The target was an ABM domain-containing protein from bacteria: MFARVITVHAQPGKIDEAATVYRDSIIPAAKNQKGFKDAMLLTDPVTGKGISVTLWETEADQKASEASGYVSQQLAKIVPLLAGPPVRESFVVSAKG

The starting nanobody, numbered sequentially along its chain, was: QVQLQESGGGLVQAGGSLRLSCAASGTIDSDSIMGWYRQAPGKEREFVAAILSGGLTLYADSVKGRFTISRDNAKNTVYLQMNSLKPEDTAVYYCAVLSFDRDREDDLDYWGQGTQVTVSS

A model of the two together, with the target as the first chain:
Amino acid sequence: MFARVITVHAQPGKIDEAATVYRDSIIPAAKNQKGFKDAMLLTDPVTGKGISVTLWETEADQKASEASGYVSQQLAKIVPLLAGPPVRESFVVSAKG
Amino acid sequence: QVQLQESGGGLVQAGGSLRLSCAASGTIDSDSIMGWYRQAPGKEREFVAAILSGGLTLYADSVKGRFTISRDNAKNTVYLQMNSLKPEDTAVYYCAVLSFDRDREDDLDYWGQGTQVTVSS
């Protein structure tokens, strides 16, 4: 199982709006992607930092979602709320509870 | 490595126009979003405009109707046409890549060096 981690920083006062977009639009779109397993958004309301963790069945499924333009389409939904570009990283899920 | 170079800033009177350009060197993924942010003295950086390679455009409310973003994919260049400029548009304007498909490591730079725009009343 593989994870895509996207770190963002929202503009002042925009983190709750970004979280609403994540819940109402980004998560539903993610559920339609092949190999999607789970998603969560972590936020720090003091700093406006957000961390999206999405879980994928295989590395191939994760990379296909990136190569298709799906990730860029989801990021476009929140880009006006951000203070800078997102940072994207990939991980193997070595342990999960 | 992607490097971004902004140009076109300067001093202009309120109501005037400027056109910013950002040329990207290196390879940019076809699904990337390129855009502009700005930072006025003593303030946090804020979003201005973005464009996807397919031509979809996004604007901050404060600039909608006055600014137009466009992209020339053959030149890897994004432009920001700024019309009806106001003193509150005064800032350093930064070009950025807003969706990047990698882990390269870079840290980097998804930002250019910035170009100053000063709007006098």
């Amino acid at each position: 199982m593989f994870a895509r981690v996207i770190t963002v920083h929202a503009q002042p006062g925009k983190i709750d709006e970004a979280a609403t977009v994540y819940r109402d639009s980004i998560i539903p779109a993610a559920k339609n992607q092949k190999g999607f397993k789970d998603a969560m958004l972590l936020t720090d309301p003091v700093t406006g930092k957000g961390i999206s963790v999405t879980l994928w069945e295989t590395e191939a499924d994760q990379k296909a979602s990136e190569a298709s333009g799906y990730v860029s389409q989801q990021l476009a939904k929140i880009v006006p709320l951000l203070a800078g570009p997102p940072v994207r990283e990939s991980f193997v899920v070595s342990a999960k509870g | 490595q992607v490097q971004l170079q902004e140009s076109g800033g300067g001093l202009v009177q309120a109501g005037g126009s400027l056109r910013l350009s950002c040329a990207a060197s290196g390879t940019i993924d076809s699904d990337s979003i390129m855009g502009w942010y700005r930072q006025a003295p003593g303030k946090e950086r804020e979003f201005v405009a973005a464009i996807l390679s397919g031509g979809l455009t996004l604007y901050a409310d404060s600039v909608k109707g006055r600014f137009t973003i466009s992209r020339d994919n053959a030149k890897n260049t994004v432009y920001l046409q700024m019309n009806s400029l106001k003193p509150e548009d005064t800032a350093v304007y930064y070009c950025a890549v807003l969706s990047f498909d990698r882990d390269r490591e870079d840290d980097l730079d998804y930002w250019g060096q910035g170009t100053q725009v000063t709007v006098s009343s």

All structures and binding changes described here were predicted by computation, not observed in experiments.

The first design changed D to S at position 103, in the binder's CDR3, and brought neither gain nor loss in predicted binding. The aspartate had made no lasting contact, whereas the serine rested against target E89, and binder R102 newly reached target V87. These added contacts did not amount to an advantage, and the starting design remained the incumbent.

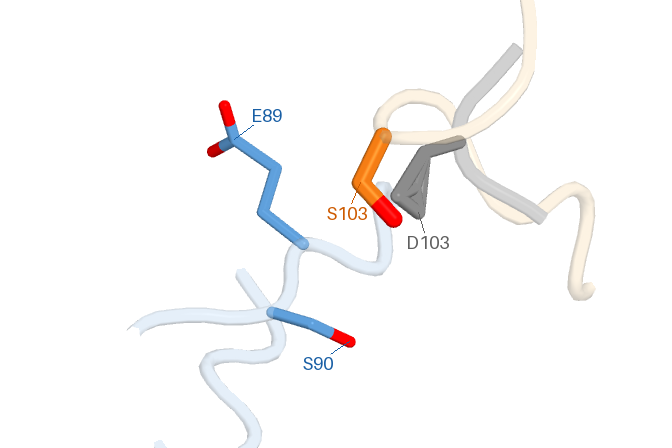
D to S at position 103 is shown with the old side chain in gray, the new one in orange, and target E89 and S90 in blue. Dashes in these pictures mark polar contacts in a single prediction; only those that persist from model to model count as bonds in the text.

With L to W at position 58 in CDR2 and L to Y at position 98 in CDR3, the computed strength of binding shrank. Binder L58 had lain against target A76 and V79, and binder L98 against target V79 and P85. The variant could not be placed reliably on the target. Aromatic rings may have been too bulky for this nonpolar surface, though neither change could be blamed individually. Both leucines stayed.

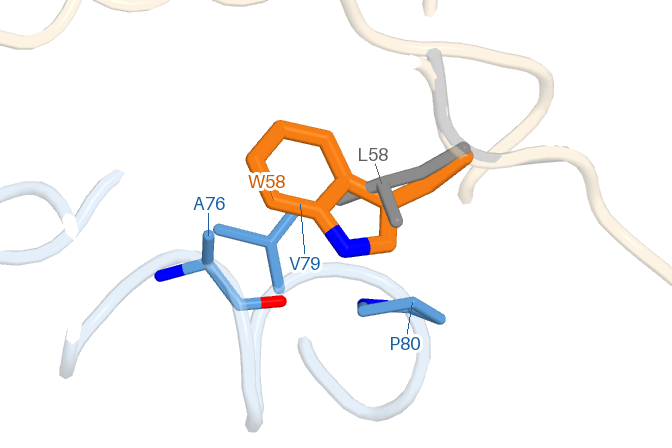
L to W at position 58 is shown near target A76, V79 and P80, with the variant laid onto the earlier design's pose.

Changing E to R at position 105 and L to I at position 108, both in CDR3, seemed to help predicted binding, and this design became the incumbent. Neither position held a steady contact before or after, so the interface offered no direct explanation. The charge reversal or the altered branching might have influenced the shape of the loop.

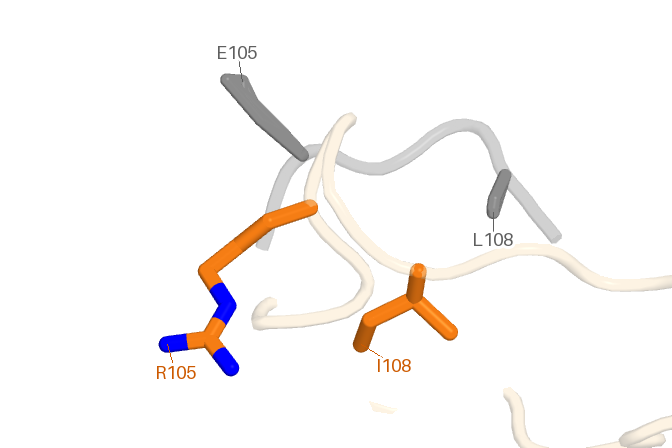
E to R at position 105 and L to I at position 108 are shown, with no target residue close enough to draw.

The next design combined L to V at position 58 with S to H at position 99. Predicted affinity went down, and it was set aside. The shorter valine kept target A76 but exchanged V79 for P80. In CDR3, the serine had grazed target P86, and the histidine only grazed target R88. Reduced nonpolar reach or an awkwardly large histidine could each have been responsible.

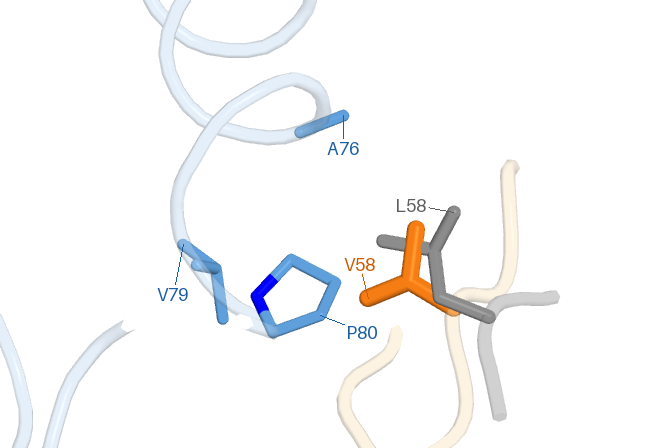
L to V at position 58 is shown with target A76, V79 and P80.

In CDR3, F to K at position 100 together with R to N at position 104 appeared to impair modelled binding, so neither was kept. The phenylalanine had brushed target P86 and R88, while the lysine brushed only R88, possibly an unwelcome neighbour for another positive charge. The asparagine gave up the arginine's faint contact with target V87 and R88, and binder L58 slipped off target V79.

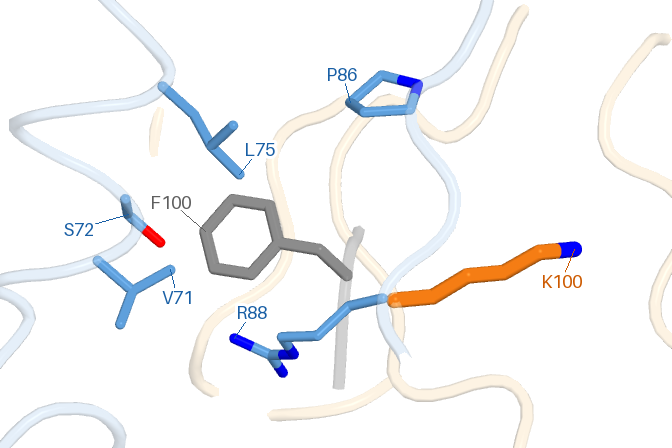
F to K at position 100 is shown with target V71, S72, L75, P86 and R88.

With G to S at position 55 and D to S at position 103, the target was expected to be held more tightly, and both changes were carried forward. Position 55, in CDR2, remained without a stable contact. Binder S103 lay against target E89 and S90 and hydrogen-bonded to the S90 backbone, while binder D101 gained contact with E89 and its own hydrogen bond to S90. Less favorably, binder R104 approached the like-charged target K63, and binder L58 lost target V79. A closer fit of CDR3 along the target strand plausibly outweighed these costs, but S103 had been neutral by itself earlier and could not take sole credit.

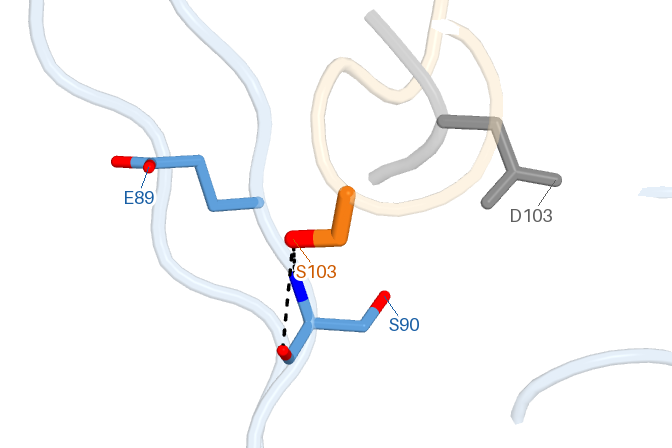
D to S at position 103 is shown with target E89 and S90, the old binder laid onto the new pose.

The design with D to S at position 106 was a keeper, predicted to bind better, and became the incumbent. Neither residue at this CDR3 position touched the target consistently. The benefit was presumably indirect, perhaps from a change in loop conformation or from less negative charge on a loop that approached target E66 and E89.

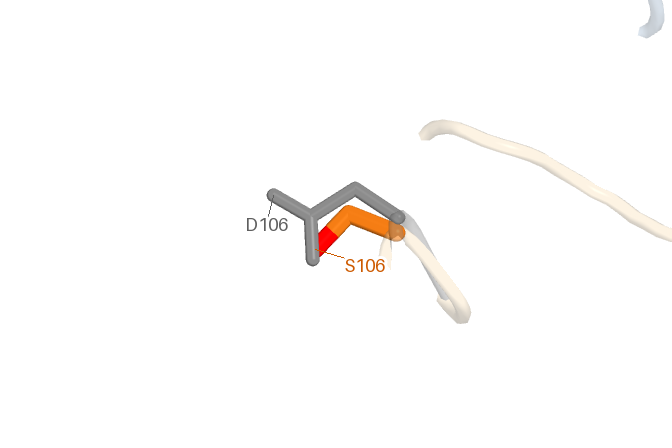
D to S at position 106 is shown, with no target residue near enough to draw.

After S to G at position 53 and R to S at position 104, the computed strength of binding persisted, and the incumbent stood. Position 53, in CDR2, had no regular partner either way. Binder R104 had lain against target K63 despite their like charges, formed a salt bridge with target E66 and hydrogen-bonded to target S90; serine did none of this. Binder D101 and R102 also let go of target E89, breaking R102's salt bridge, while binder L98 gained target V79. Such polar contacts may have been worth little overall, since charged groups must give up water to form them.

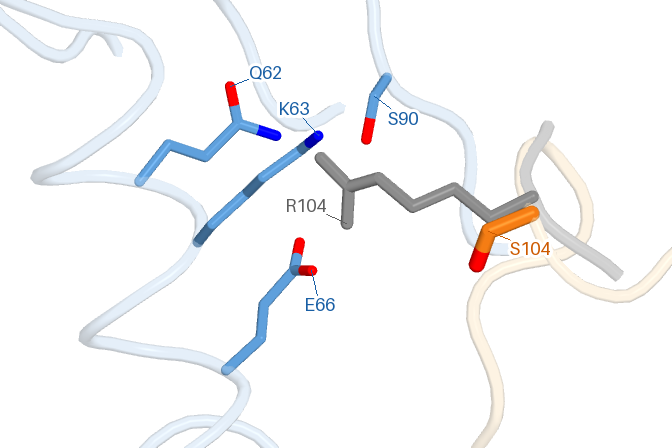
R to S at position 104 is shown with target Q62, K63, E66 and S90.

Changing L to Q at position 52 and F to W at position 100 seemed to hurt predicted binding badly, and the pair was discarded. In CDR2, glutamine met target S72 as leucine had, and in CDR3, tryptophan skimmed target R88 as phenylalanine had. Binder L98 even gained target V79. The contacts did not explain so large a loss, although a partly buried amide or an oversized ring might have been costly.

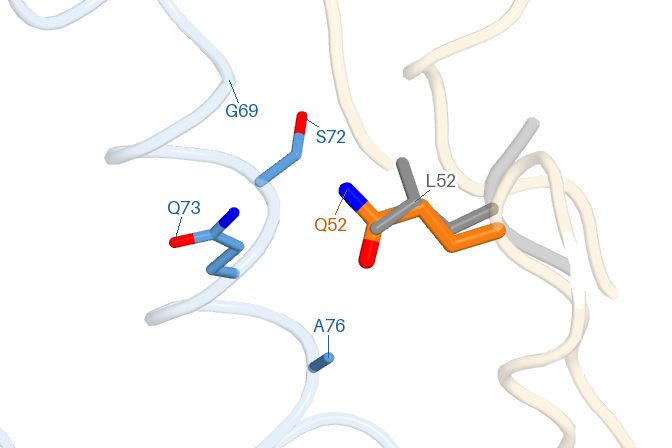
L to Q at position 52 is shown with target G69, S72, Q73 and A76.

For V to F at position 97 with D to N at position 101, both in CDR3, predicted affinity went down steeply, and the incumbent was retained. Binder V97 had only brushed target P85. Binder D101, although near the like-charged target E66, had touched target E89 and hydrogen-bonded to S90. No dependable model of the new complex emerged, so this design could not distinguish the effect of added bulk from that of lost charge.

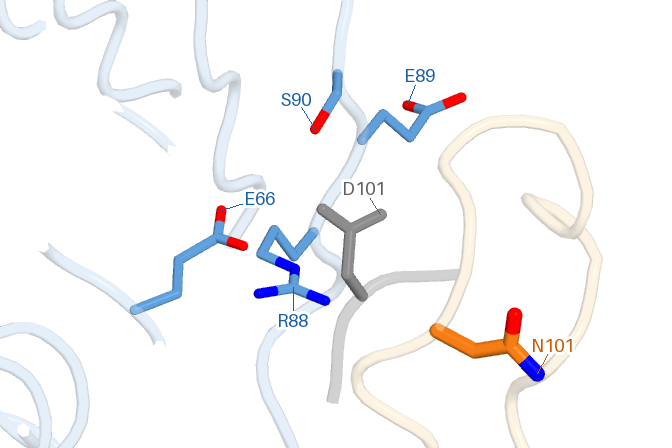
D to N at position 101 is shown with target E66, R88, E89 and S90.

T to K at position 57, in CDR2, appeared to impair computed binding and was not adopted. Neither side chain engaged the target steadily. Elsewhere, binder L98 gained target V79, while binder R102 lost its packing and salt bridge with target E89. The same shifts had accompanied a neutral result earlier, so they were an incomplete explanation at best.

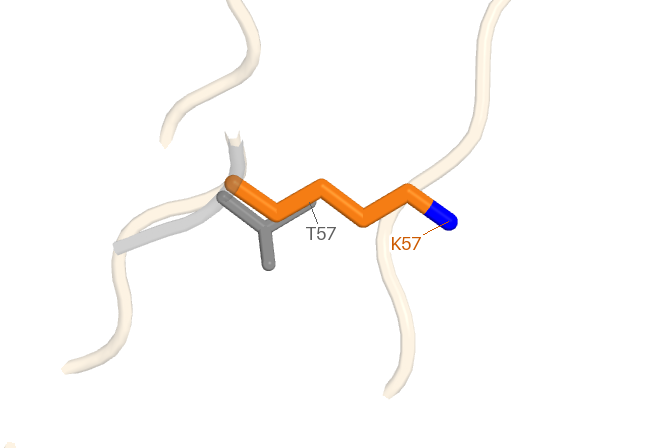
T to K at position 57 is shown, with no target residue within drawing range.

With S to Q at position 32, in CDR1, the target was expected to be held about as tightly as before. The longer glutamine found no lasting partner, just as serine had found none. Binder R102 picked up target V87 without evident benefit, and the incumbent kept its serine.

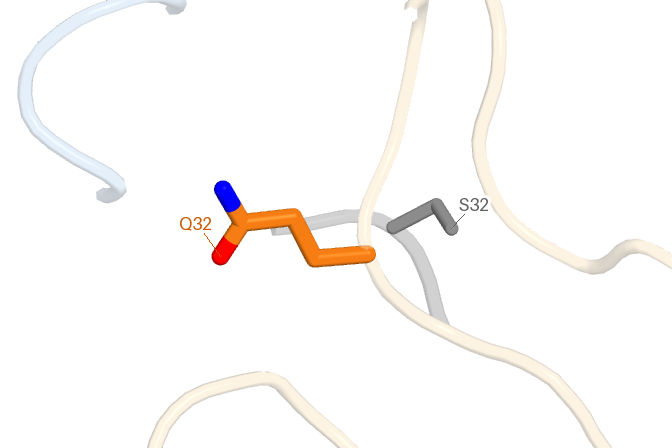
S to Q at position 32 is shown, with no target residue close enough to include.

Pairing T to K at position 57 with R to S at position 104 gave no real gain or loss in predicted binding, and the incumbent stayed. The lysine again lacked a partner, the serine surrendered the arginine's contacts with target K63, E66 and S90, and binder D101 drew away from target E89. Since K57 alone had been harmful, removing the arginine may have compensated, perhaps by restoring the binder's net charge.

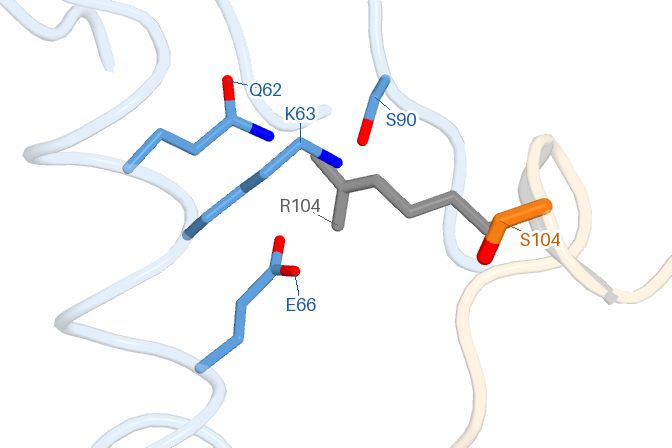
R to S at position 104 appears beside target Q62, K63, E66 and S90.

For Y to V at position 110, at the end of CDR3, the modelled strength of binding shrank, and tyrosine was kept. Its ring had spanned target P85 and V87, whereas valine reached only P85. Binder R102 traded its packing and salt bridge with target E89 for contact with V87, and binder D31 gained a salt bridge with target R88. These rearrangements apparently could not replace a broad aromatic face, which generally pairs well with proline.

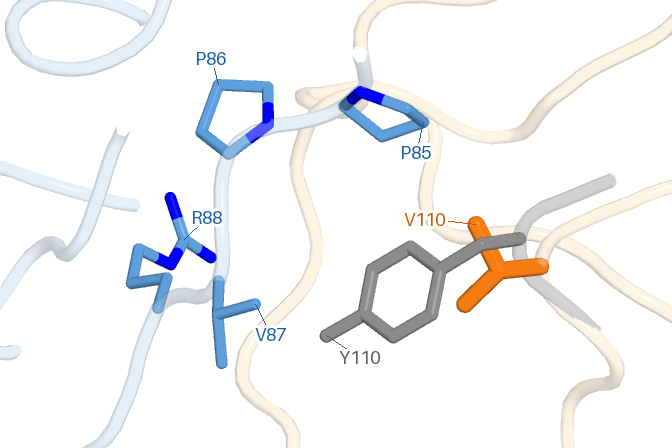
Y to V at position 110 is shown with target P85, P86, V87 and R88.

S to G at position 99 seemed to hurt predicted binding and was dropped. The serine had hydrogen-bonded to target S72, on a helix; glycine instead bonded through its backbone to target R88. Binder Y37 gained a hydrogen bond to the backbone of target G84, and binder R102 lost its packing against target E89. Glycine may have loosened CDR3 while removing a link to the helix.

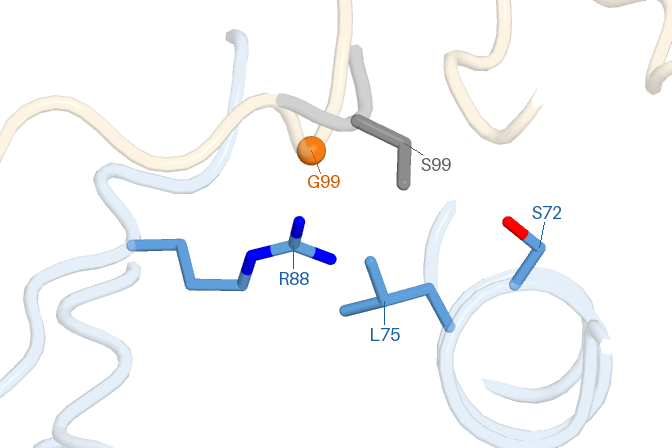
S to G at position 99 is shown with target S72, L75 and R88.

When D to N at position 101 was made alone, predicted affinity went down sharply, and aspartate was retained. Asparagine hydrogen-bonded to target R88 in place of the aspartate's contacts with E89 and S90. Next door, binder R102 lost its backbone-to-backbone hydrogen bond with target R88, along with its packing and salt bridge with E89. Relieving the repulsion from target E66 evidently did not compensate, which suggested that the carboxylate helped align CDR3 with the strand.

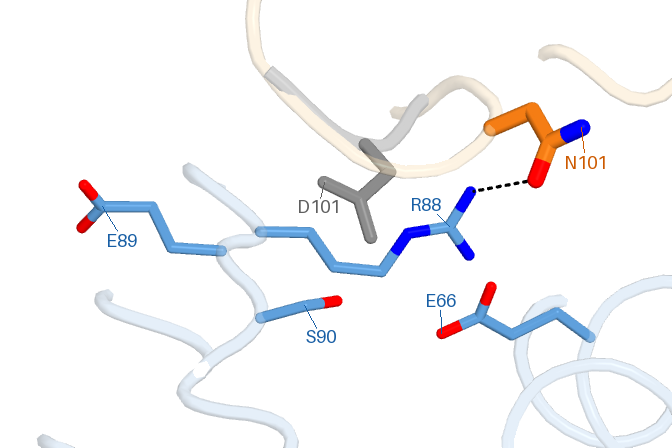
D to N at position 101 appears beside target E66, R88, E89 and S90.

D to Y at position 31 with L to F at position 98 appeared to impair modelled binding severely, and both were rejected. In CDR1, a backbone hydrogen bond to target S72 gave way to tyrosine resting on target A67. Phenylalanine kept the leucine's contacts with target P85 and P86 and added V79. However, binder D101 and R102 no longer lay against target E89, nor binder S103 against target S90. Either larger side chain might have shifted CDR3 on the strand.

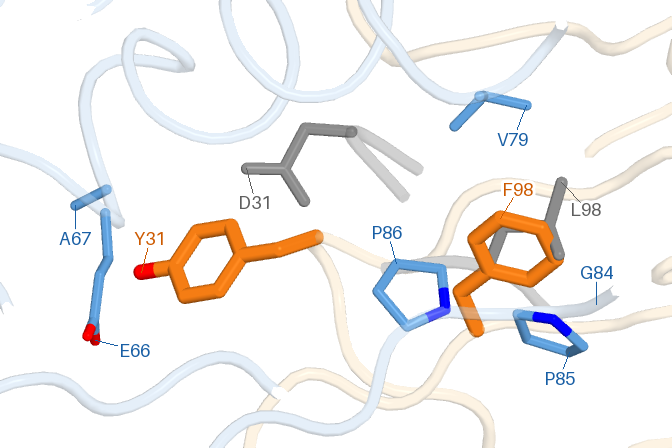
L to F at position 98 and D to Y at position 31 are shown with target E66, A67, V79, G84, P85 and P86.

With A to I at position 50, in CDR2, the target was expected to be held far more weakly, so alanine stayed. It had scarcely reached target V79, whereas isoleucine pressed against A76 and V79. Meanwhile, binder D101 and R102 lost their hold on target E89, including the salt bridge. The branched side chain may have acted as a wedge, adding local contact at the expense of the wider fit.

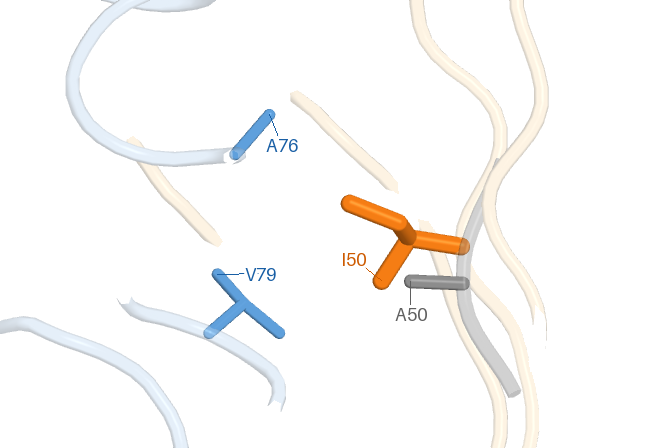
A to I at position 50 is shown with target A76 and V79.

The best design overall carried G to S at position 55, D to S at positions 103 and 106, E to R at position 105, and L to I at position 108. It was predicted to bind far better than the start, with moderate confidence in its modelled interface.

Its sequence was: QVQLQESGGGLVQAGGSLRLSCAASGTIDSDSIMGWYRQAPGKEREFVAAILSGSLTLYADSVKGRFTISRDNAKNTVYLQMNSLKPEDTAVYYCAVLSFDRSRRSDIDYWGQGTQVTVSS

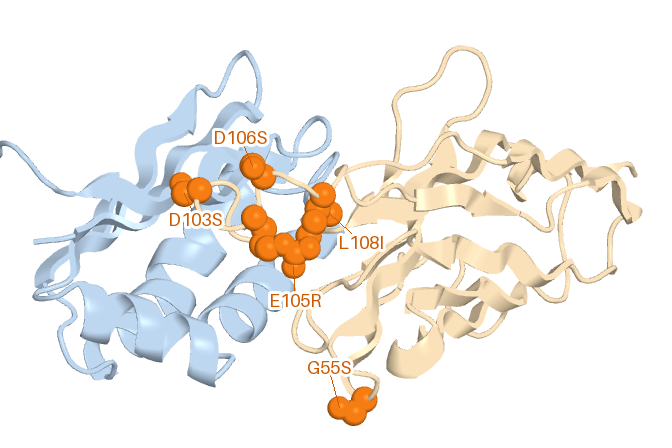
The whole final complex is shown with the target in pale blue, the binder in pale orange, and the side chains that differ from the start as orange spheres.

The predictions favored a binder that covered the target's helix and loop from S72 to P86 with closely fitted, largely nonpolar side chains. Binder I33, F47, L52 and L58 lay on the helix, where D31 and S99 hydrogen-bonded to target S72. Binder Y37, L98, Y110 and W111 covered the loop, and E44 touched target P12. Among the residues tried, the preferences were a small alanine at position 50, serine at 99 and an aromatic ring at 110. Leucine also seemed preferred at 52, 58 and 98, although that evidence came only from paired changes.

Along the target strand from V87 to S90, the predictions favored a polar CDR3, with aspartate at 101, a backbone hydrogen bond from R102 and a small serine at 103. Binder R104 seemed dispensable despite its contacts. Every improvement included removing an acidic residue at position 103, 105 or 106, though only at 106 did that help as a lone change. The things to avoid were extending this charge removal to D101, trimming S99 or Y110, and adding bulk opposite target A76 and V79.